Scientist: Our target is a tetratricopeptide repeat-containing protein from Actinomycetes: MTETPEGPELRYDPHTLRETTTADAAPHVTRLQGEIRGADDETGELLARGDLVDLLRVTGALDEALDEANAAVDRAEIAGTAAQQHLARLRLARVQQWRGAFVESNPVYTELLAAASQFGPVVDAFTHQHAGENDFDQEHWDDAREHFARALAIRERLELDEAESSRTALRAVERRPREGS

The starting design is a 74-residue minibinder: MSRRRRFAKSPYGFRSPNSDVAFFIALADDGSFLAMSDEEYAEEVRDYFSPLPPEEIRRYVAAALALRDRIRRE

Predicted complex (target, then binder):
């Protein structure tokens, strides 16, 4: 089996709406740490930092993921574009969401949603998808449904492969009763 | 100078030109990519994805141009 520079293959669980992997994380963590140290520019560094955060989150190393997410946000504030800052904060919010720390994640998602459309439709869809997952984890079904529908509409219009993840998420929430009025 | 370039990948495990280009635009985009000529944009995409084999890079360039066209239409 040939590993790629991107790291292990991730799958989207249709019931939990969380990424999973069967791969051993340790060699990918080591590689990503090396890439962070050896990056030629800020974009390369921030990409490697984001991948490390995602890997640690997906493999359940949530305390380490949180430490790395905070470091990535700090680095993006120093050297990143506004879009890079937005995406780093989104990863931080996702880590807090997976930790069940909704007192921490909810206000960040509120801020990110308010800013999402200014970075173009790809970022807008990405922000809504993850905000929906945050709501899904809290059993806020109507809010989750609306976010997933927004992400899906954008992703279908742009013909992005990630539309399948939004369809999966929407199907998962549709199996839930609508909240009362 | 390292030949290993980082490029965006889908957080959902998709390994397709469309997904990788989408995250390239999202992470590196300062708006100028939308205004570039096709030739200038294709060169930026080739440079970003240069660690990949030439045939793969051609697919990524095609995907990048198509995605930019879809963004421009809306």
């Amino acid at each position: 089996m040939t590993e790629t520079p991107e790291g292990p293959e991730l799958r989207y669980d249709p019931h939990t709406l969380r990424e999973t992997t069967t791969a051993d994380a340790a060699p990918h963590v080591t590689r990503l740490q090396g890439e962070i140290r050896g990056a030629d520019d800020e974009t390369g560094e921030l990409l490697a930092r984001g991948d490390l955060v995602d890997l640690l989150r997906v493999t359940g190393a949530l305390d380490e993921a949180l430490d790395e997410a905070n470091a990535a946000v700090d680095r993006a504030e120093i050297a990143g574009t506004a879009a890079q800052q937005h995406l780093a904060r989104l990863r931080l919010a996702r880590v807090q969401q997976w930790r069940g720390a909704f007192v921490e994640s909810n206000p960040v998602y509120t801020e990110l949603l308010a800013a999402a459309s200014q970075f173009g439709p790809v970022v807008d869809a990405f922000t809504h998808q993850h905000a929906g997952e945050n709501d899904f984890d809290q059993e806020h079904w109507d809010d989750a449904r609306e976010h997933f529908a927004r992400a899906l509409a954008i992703r279908e219009r742009l013909e992005l492969d990630e539309a399948e993840s939004s369809r999966t998420a929407l199907r998962a929430v549709e199996r839930r009763p609508r909240e009362g009025s | 100078m390292s030949r290993r370039r980082r490029f965006a990948k889908s957080p959902y495990g998709f390994r397709s030109p469309n997904s990788d280009v989408a995250f390239f635009i999202a992470l590196a985009d300062d708006g100028s990519f939308l205004a570039m000529s096709d030739e200038e944009y294709a060169e930026e995409v080739r440079d970003y994805f240069s660690p990949l084999p030439p045939e793969e890079i051609r697919r990524y360039v095609a995907a990048a141009l198509a995605l930019r066209d879809r963004i421009r239409r809306e």

How does it sit?

Colleague: Binder S16, N18 and S19 hydrogen-bond to the target's acidic E159 to E162 stretch, helix 1 reaches target V122 and L47, and helix 3 rests around target L158. All structures and outcomes here are computed predictions about the interface, not measurements.

Scientist: Binder R6 lies against target G44 and L47. Is R6K predicted to bind weaker or stronger than our starting reference?

Colleague: Probably neither; they're modelled as roughly equal. Lysine only grazes target E35 and L47, suggesting arginine's packing matters little.

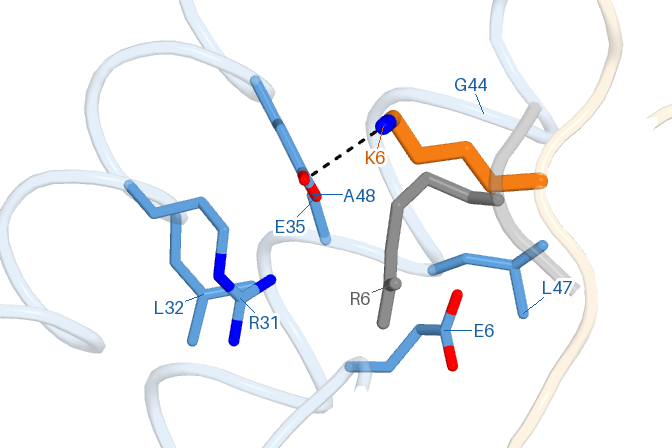
R6K near target E35 and L47, with the old side chain gray, the new orange and target residues blue. Dashes in these pictures mark polar contacts in a single prediction; the text follows the consensus of the predictions, so the two can differ.

Scientist: Binder loop residue Y12 brushes target L10. Is Y12F an upgrade?

Colleague: Yes, a predicted upgrade, and the new reference. The pose shifts, seating F12 against target L10, D54, L55 and V58. Losing the hydroxyl probably suits this largely hydrophobic patch.

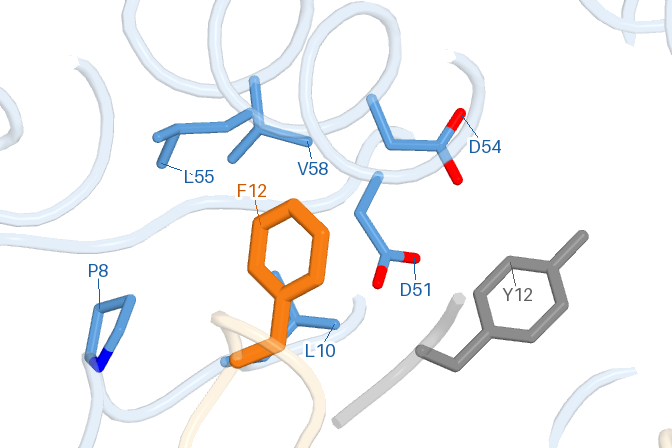
Y12F near target L10, L55 and V58, with the old binder overlaid on the new pose.

Scientist: Binder R15 skims target D51. Is R15N expected to bind better or worse?

Colleague: Neither; it's modelled as about the same. Asparagine finds no steady partner, so that glancing contact seems dispensable.

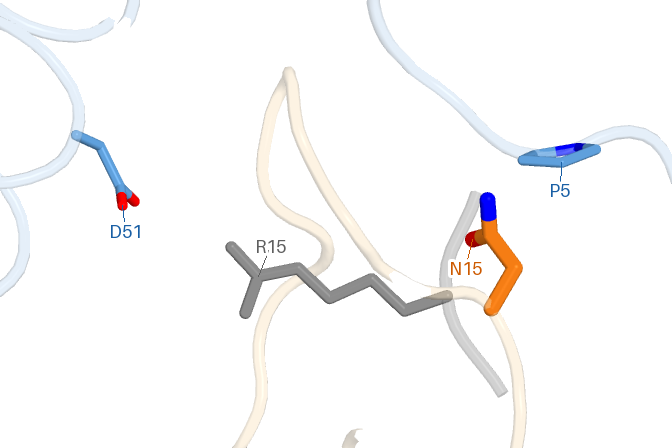
R15N near target P5 and D51.

Scientist: Would F12K, replacing the binder's ring on the target's L55 patch, improve our hit?

Colleague: No, a predicted setback. The pose shifts and lysine holds no lasting contact, probably because its charge suits the patch poorly.

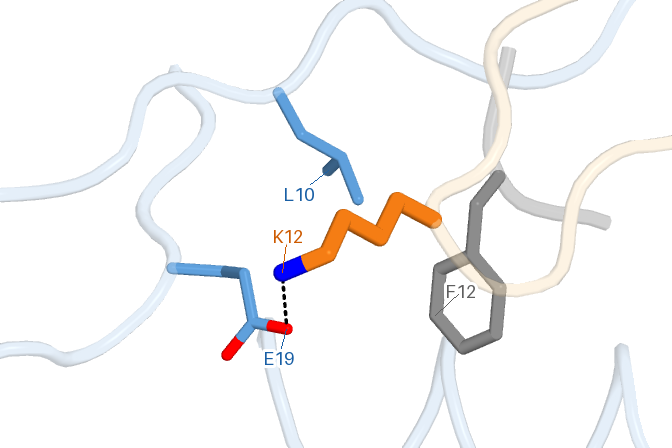
F12K near target L10 and E19, binders superimposed.

Scientist: Binder F14 grazes target E9 and L10. Is F14Y predicted to bind weaker or stronger?

Colleague: Roughly equally, as modelled. Tyrosine meets target D161 and E162 and hydrogen-bonds to S165, but the shifted binder loses contacts, including F12's with target V58. These may cancel.

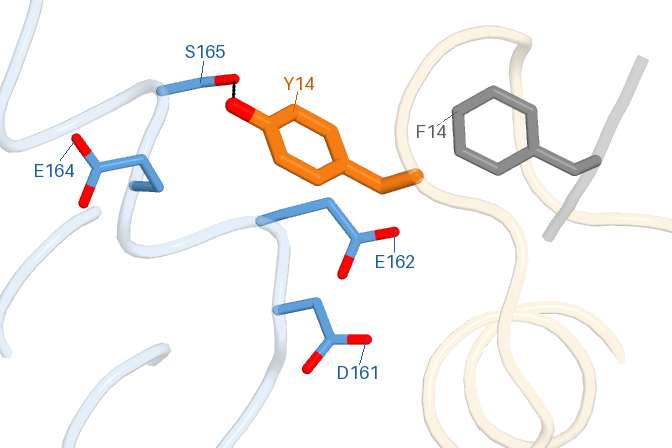
F14Y near target D161, E162 and S165, binders superimposed.

Scientist: Is S10E+F14M+S16D an upgrade? Binder S10 has no steady partner, F14 has those glancing contacts, and S16 hydrogen-bonds to target D161.

Colleague: No, a large predicted downgrade. The pose shifts, binder E10 and M14 find no partners, and D16 sits near target D161. Repulsion is plausible, though no mutation is isolated.

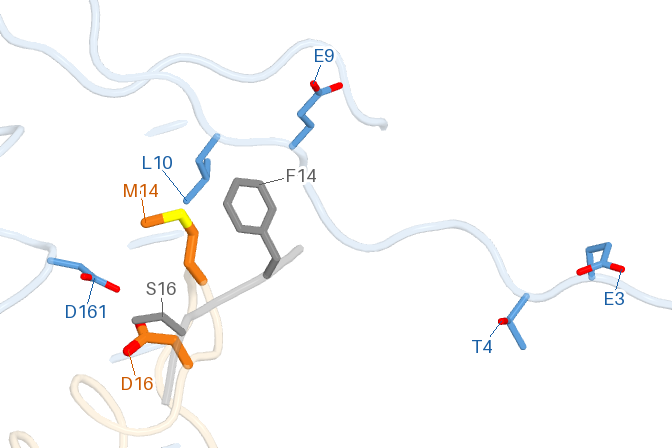
S16D and F14M near target E9, L10 and D161.

Scientist: Binder K9 brushes target E6 and R31. Is K9L expected to bind better or worse?

Colleague: Worse than the reference, as modelled. The pose moves and leucine makes no steady contact. Such faint original contacts hardly explain the drop.

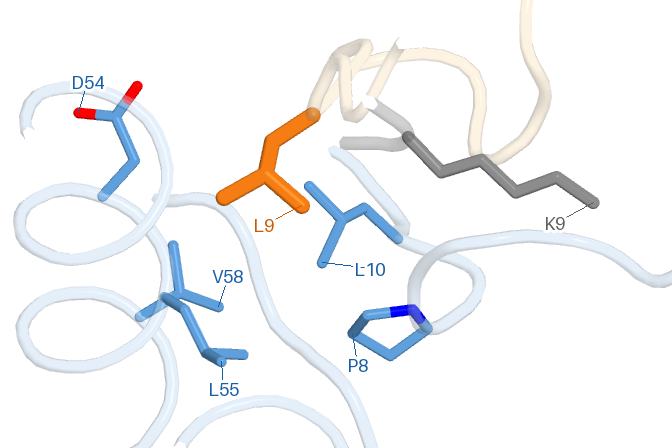
K9L with target P8, L10 and L55, binders superimposed.

Scientist: Binder P11 rests against target H28, L32, D51 and L55. Would P11I improve our hit?

Colleague: No, a lateral change is predicted. Isoleucine keeps most of that packing and adds a backbone hydrogen bond to target D51, perhaps offset by losses such as binder F12 leaving target V58.

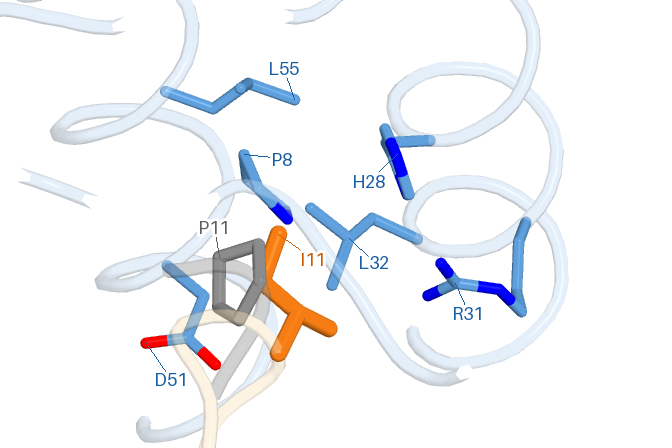
P11I near target L32, D51 and L55.

Scientist: In helix 3, binder L67 touches target L158 and L160. Is L67M predicted to bind weaker or stronger?

Colleague: Probably neither; the predictions are similar. Methionine retains target L160, and its flexible hydrophobic chain seems an adequate substitute.

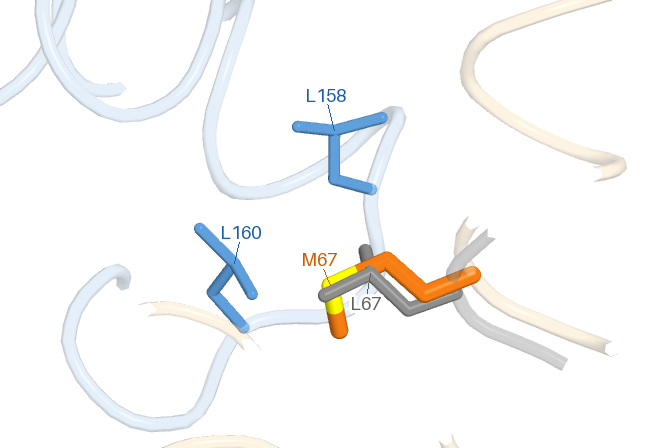
L67M near target L158 and L160.

Scientist: Is L67Y, facing those same target leucines, an upgrade?

Colleague: No, a large predicted downgrade. The binder can't be placed reliably, so excess bulk from the ring is only a guess.

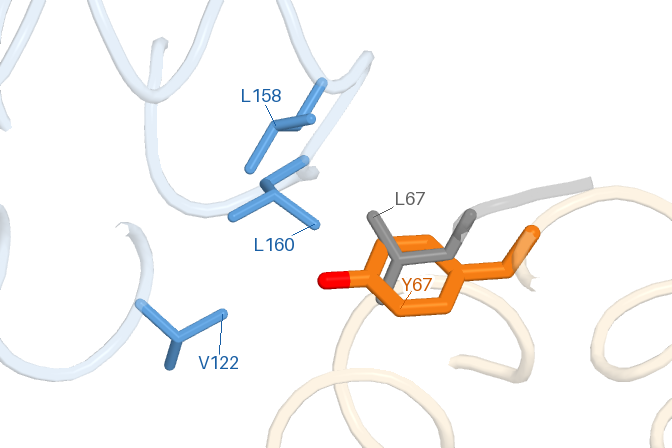
L67Y near target V122, L158 and L160.

Scientist: Is K9F+R70H+E74L expected to bind better or worse? Binder K9 skims target E6 and R31. Binder R70 and E74 form salt bridges with target E159 and R157 respectively, and R70 hydrogen-bonds to target L158's backbone.

Colleague: Far worse, by prediction, with no dependable placement. Losing the bridges might contribute, but the mutations can't be separated.

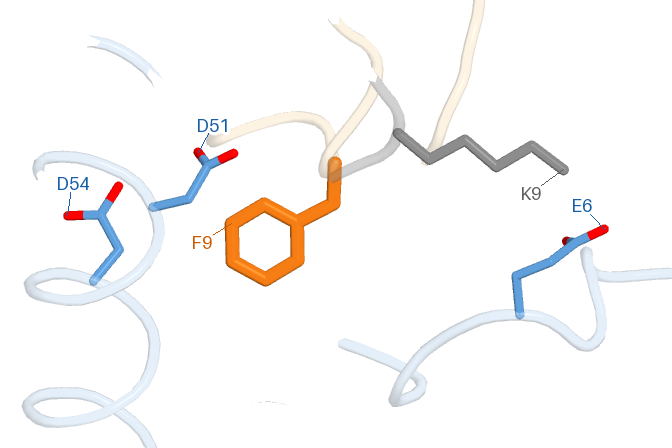
K9F near target E6, D51 and D54, overlaid on the earlier pose.

Scientist: Would P11I+F12M+R15I improve our hit? Binder P11 and F12 gather around target L55, while R15 grazes target D51.

Colleague: No, a predicted setback. In the shifted pose, binder I11 and M12 only brush the target and I15 has no steady contact. P11I alone is tolerated, so losing the ring is a suspect, though unproven.

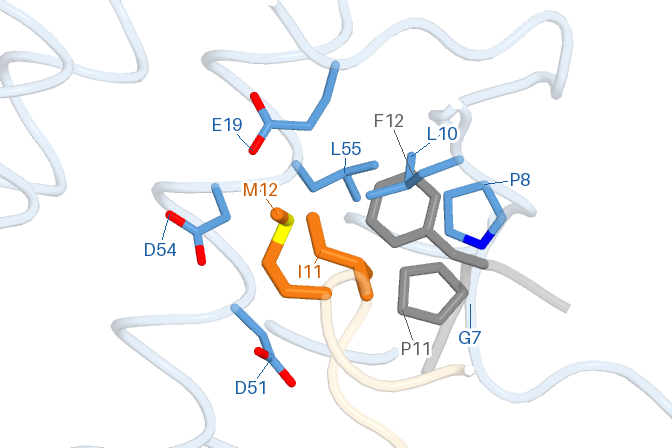
P11I and F12M near target L10, D51 and D54, binders superimposed.

Scientist: K9R+R70A+E74W replaces the binder's lightly engaged lysine and both salt-bridging residues. Is its predicted binding weaker or stronger?

Colleague: Roughly equal, as computed. The pose shifts: R9 grazes target T4, A70 touches target L158, and W74 covers target P121, I154 and R157. New packing may compensate for the bridges.

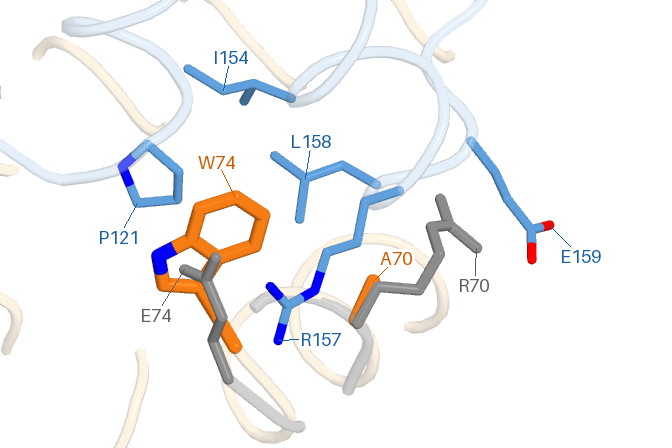
E74W and R70A near target P121, R157 and L158.

Scientist: Is F23E+L27F+P51D an upgrade? In helix 1, binder F23 touches target L47, and L27 touches target L47 and L87. Binder P51 has no steady contact.

Colleague: Yes, a predicted upgrade, and the reference now carries all three. F27 nestles among target T43, L46, L47, Q84 and L87, its backbone hydrogen-bonding to Q84. Binder D51 stays unengaged, while E23 approaches the target's like-charged D51. The ring's packing may outweigh that repulsion, but no variant isolates it.

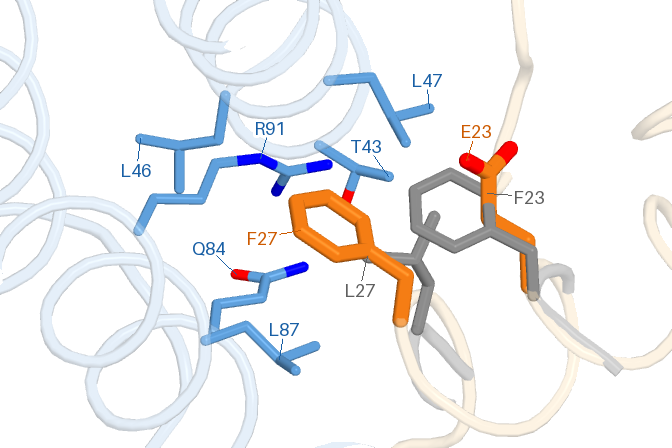
L27F and F23E near target L46, L47, Q84 and L87.

Scientist: Binder S10, R15 and A28 now lack steady contacts. Is S10G+R15G+A28V predicted to bind better or worse?

Colleague: Neither; about the same is expected. G10 skims target R31 and D51, V28 skims target T43, and G15 stays free. These positions seem peripheral.

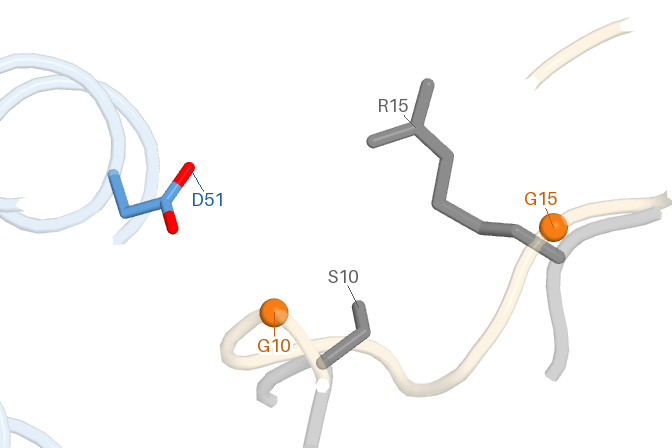
S10G and R15G near target D51.

Scientist: Would A8R+K9R+S10G improve our hit? Binder A8 brushes target R31 and E35, K9 brushes target T4 and R31, and S10 is unengaged.

Colleague: No, a predicted lateral change. All three replacements make only glancing contacts, so the added positive charge apparently finds no firm partner.

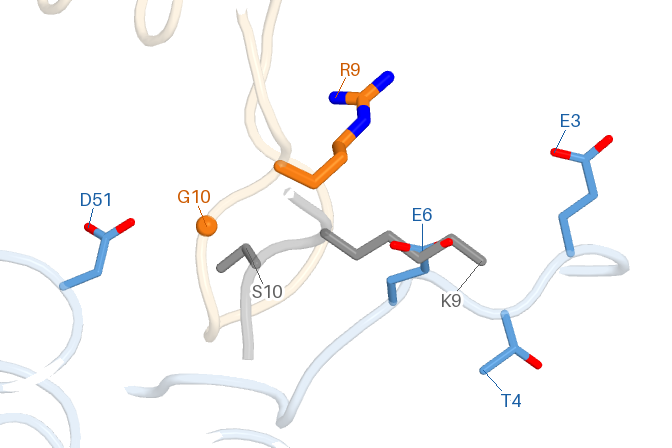
K9R and S10G near target T4, E6 and D51.

Scientist: Is F12Y+S19E+A22G predicted to bind weaker or stronger? Binder F12 contacts target L10, T21, L55 and V58, S19 hydrogen-bonds to target E162, and A22 meets target V122.

Colleague: Much weaker, by prediction. The pose shifts, binder Y12 and G22 retain only faint contacts, and E19 presses against target D161 and E162. Lost packing and repulsion could both contribute.

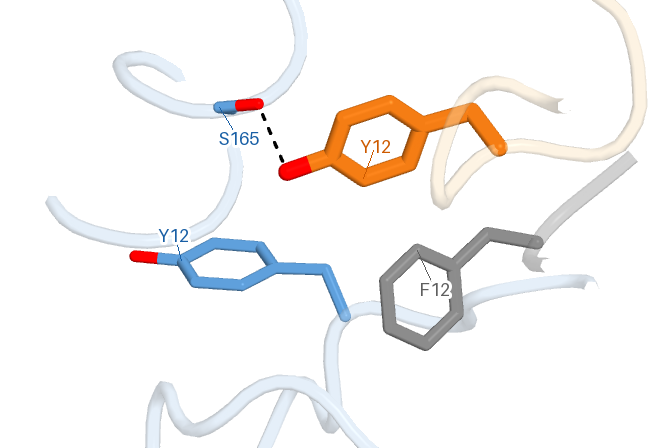
Binder F12Y with the target's Y12 and S165, binders superimposed.

Scientist: Is G13Q+A22Y+F27L an upgrade? Binder G13 shares a backbone hydrogen bond with target P8, A22 meets target V122, and F27 occupies the target's L47 patch.

Colleague: No, a large predicted downgrade. The pose shifts and Q13 loses that bond. Y22 touches target V122 and L160, while L27 keeps only target T43 and Q84. Lost glycine flexibility, crowding and thinner packing are all candidates.

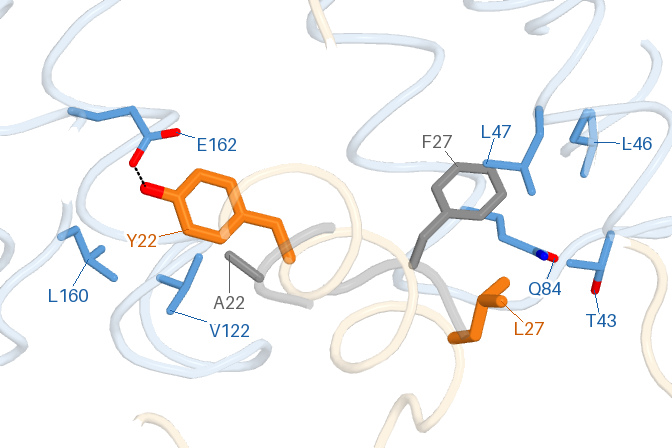
F27L and A22Y near target T43, Q84, V122 and L160.

Scientist: Which design comes out best overall?

Colleague: Y12F+F23E+L27F+P51D, predicted to bind far better than the start, with a confidently modelled interface: MSRRRRFAKSPFGFRSPNSDVAEFIAFADDGSFLAMSDEEYAEEVRDYFSDLPPEEIRRYVAAALALRDRIRRE

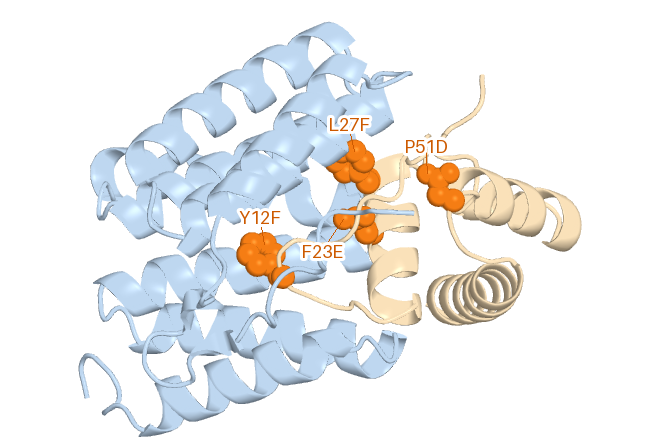
The final complex, target pale blue and binder pale orange, with side chains changed from the start as orange spheres.

Scientist: What does this target want from a binder?

Colleague: The predictions favor phenylalanine at binder position 12, against target L10, L55 and V58, and, less certainly, at 27, among target L46, L47 and L87. They support keeping binder G13 for its backbone bond, small A22 against target V122, and neutral hydrogen-bonding S16 and S19 beside target D161 and E162, though that evidence comes from combined mutations. Binder position 67 suits leucine or methionine, while 70 and 74 can offer salt bridges or, apparently, substitute packing.

On the binder, the predictions disfavor lysine or tyrosine at 12, tyrosine at 67, leucine at 9 and, probably, acidic side chains at 16 and 19, which face the target's own acids.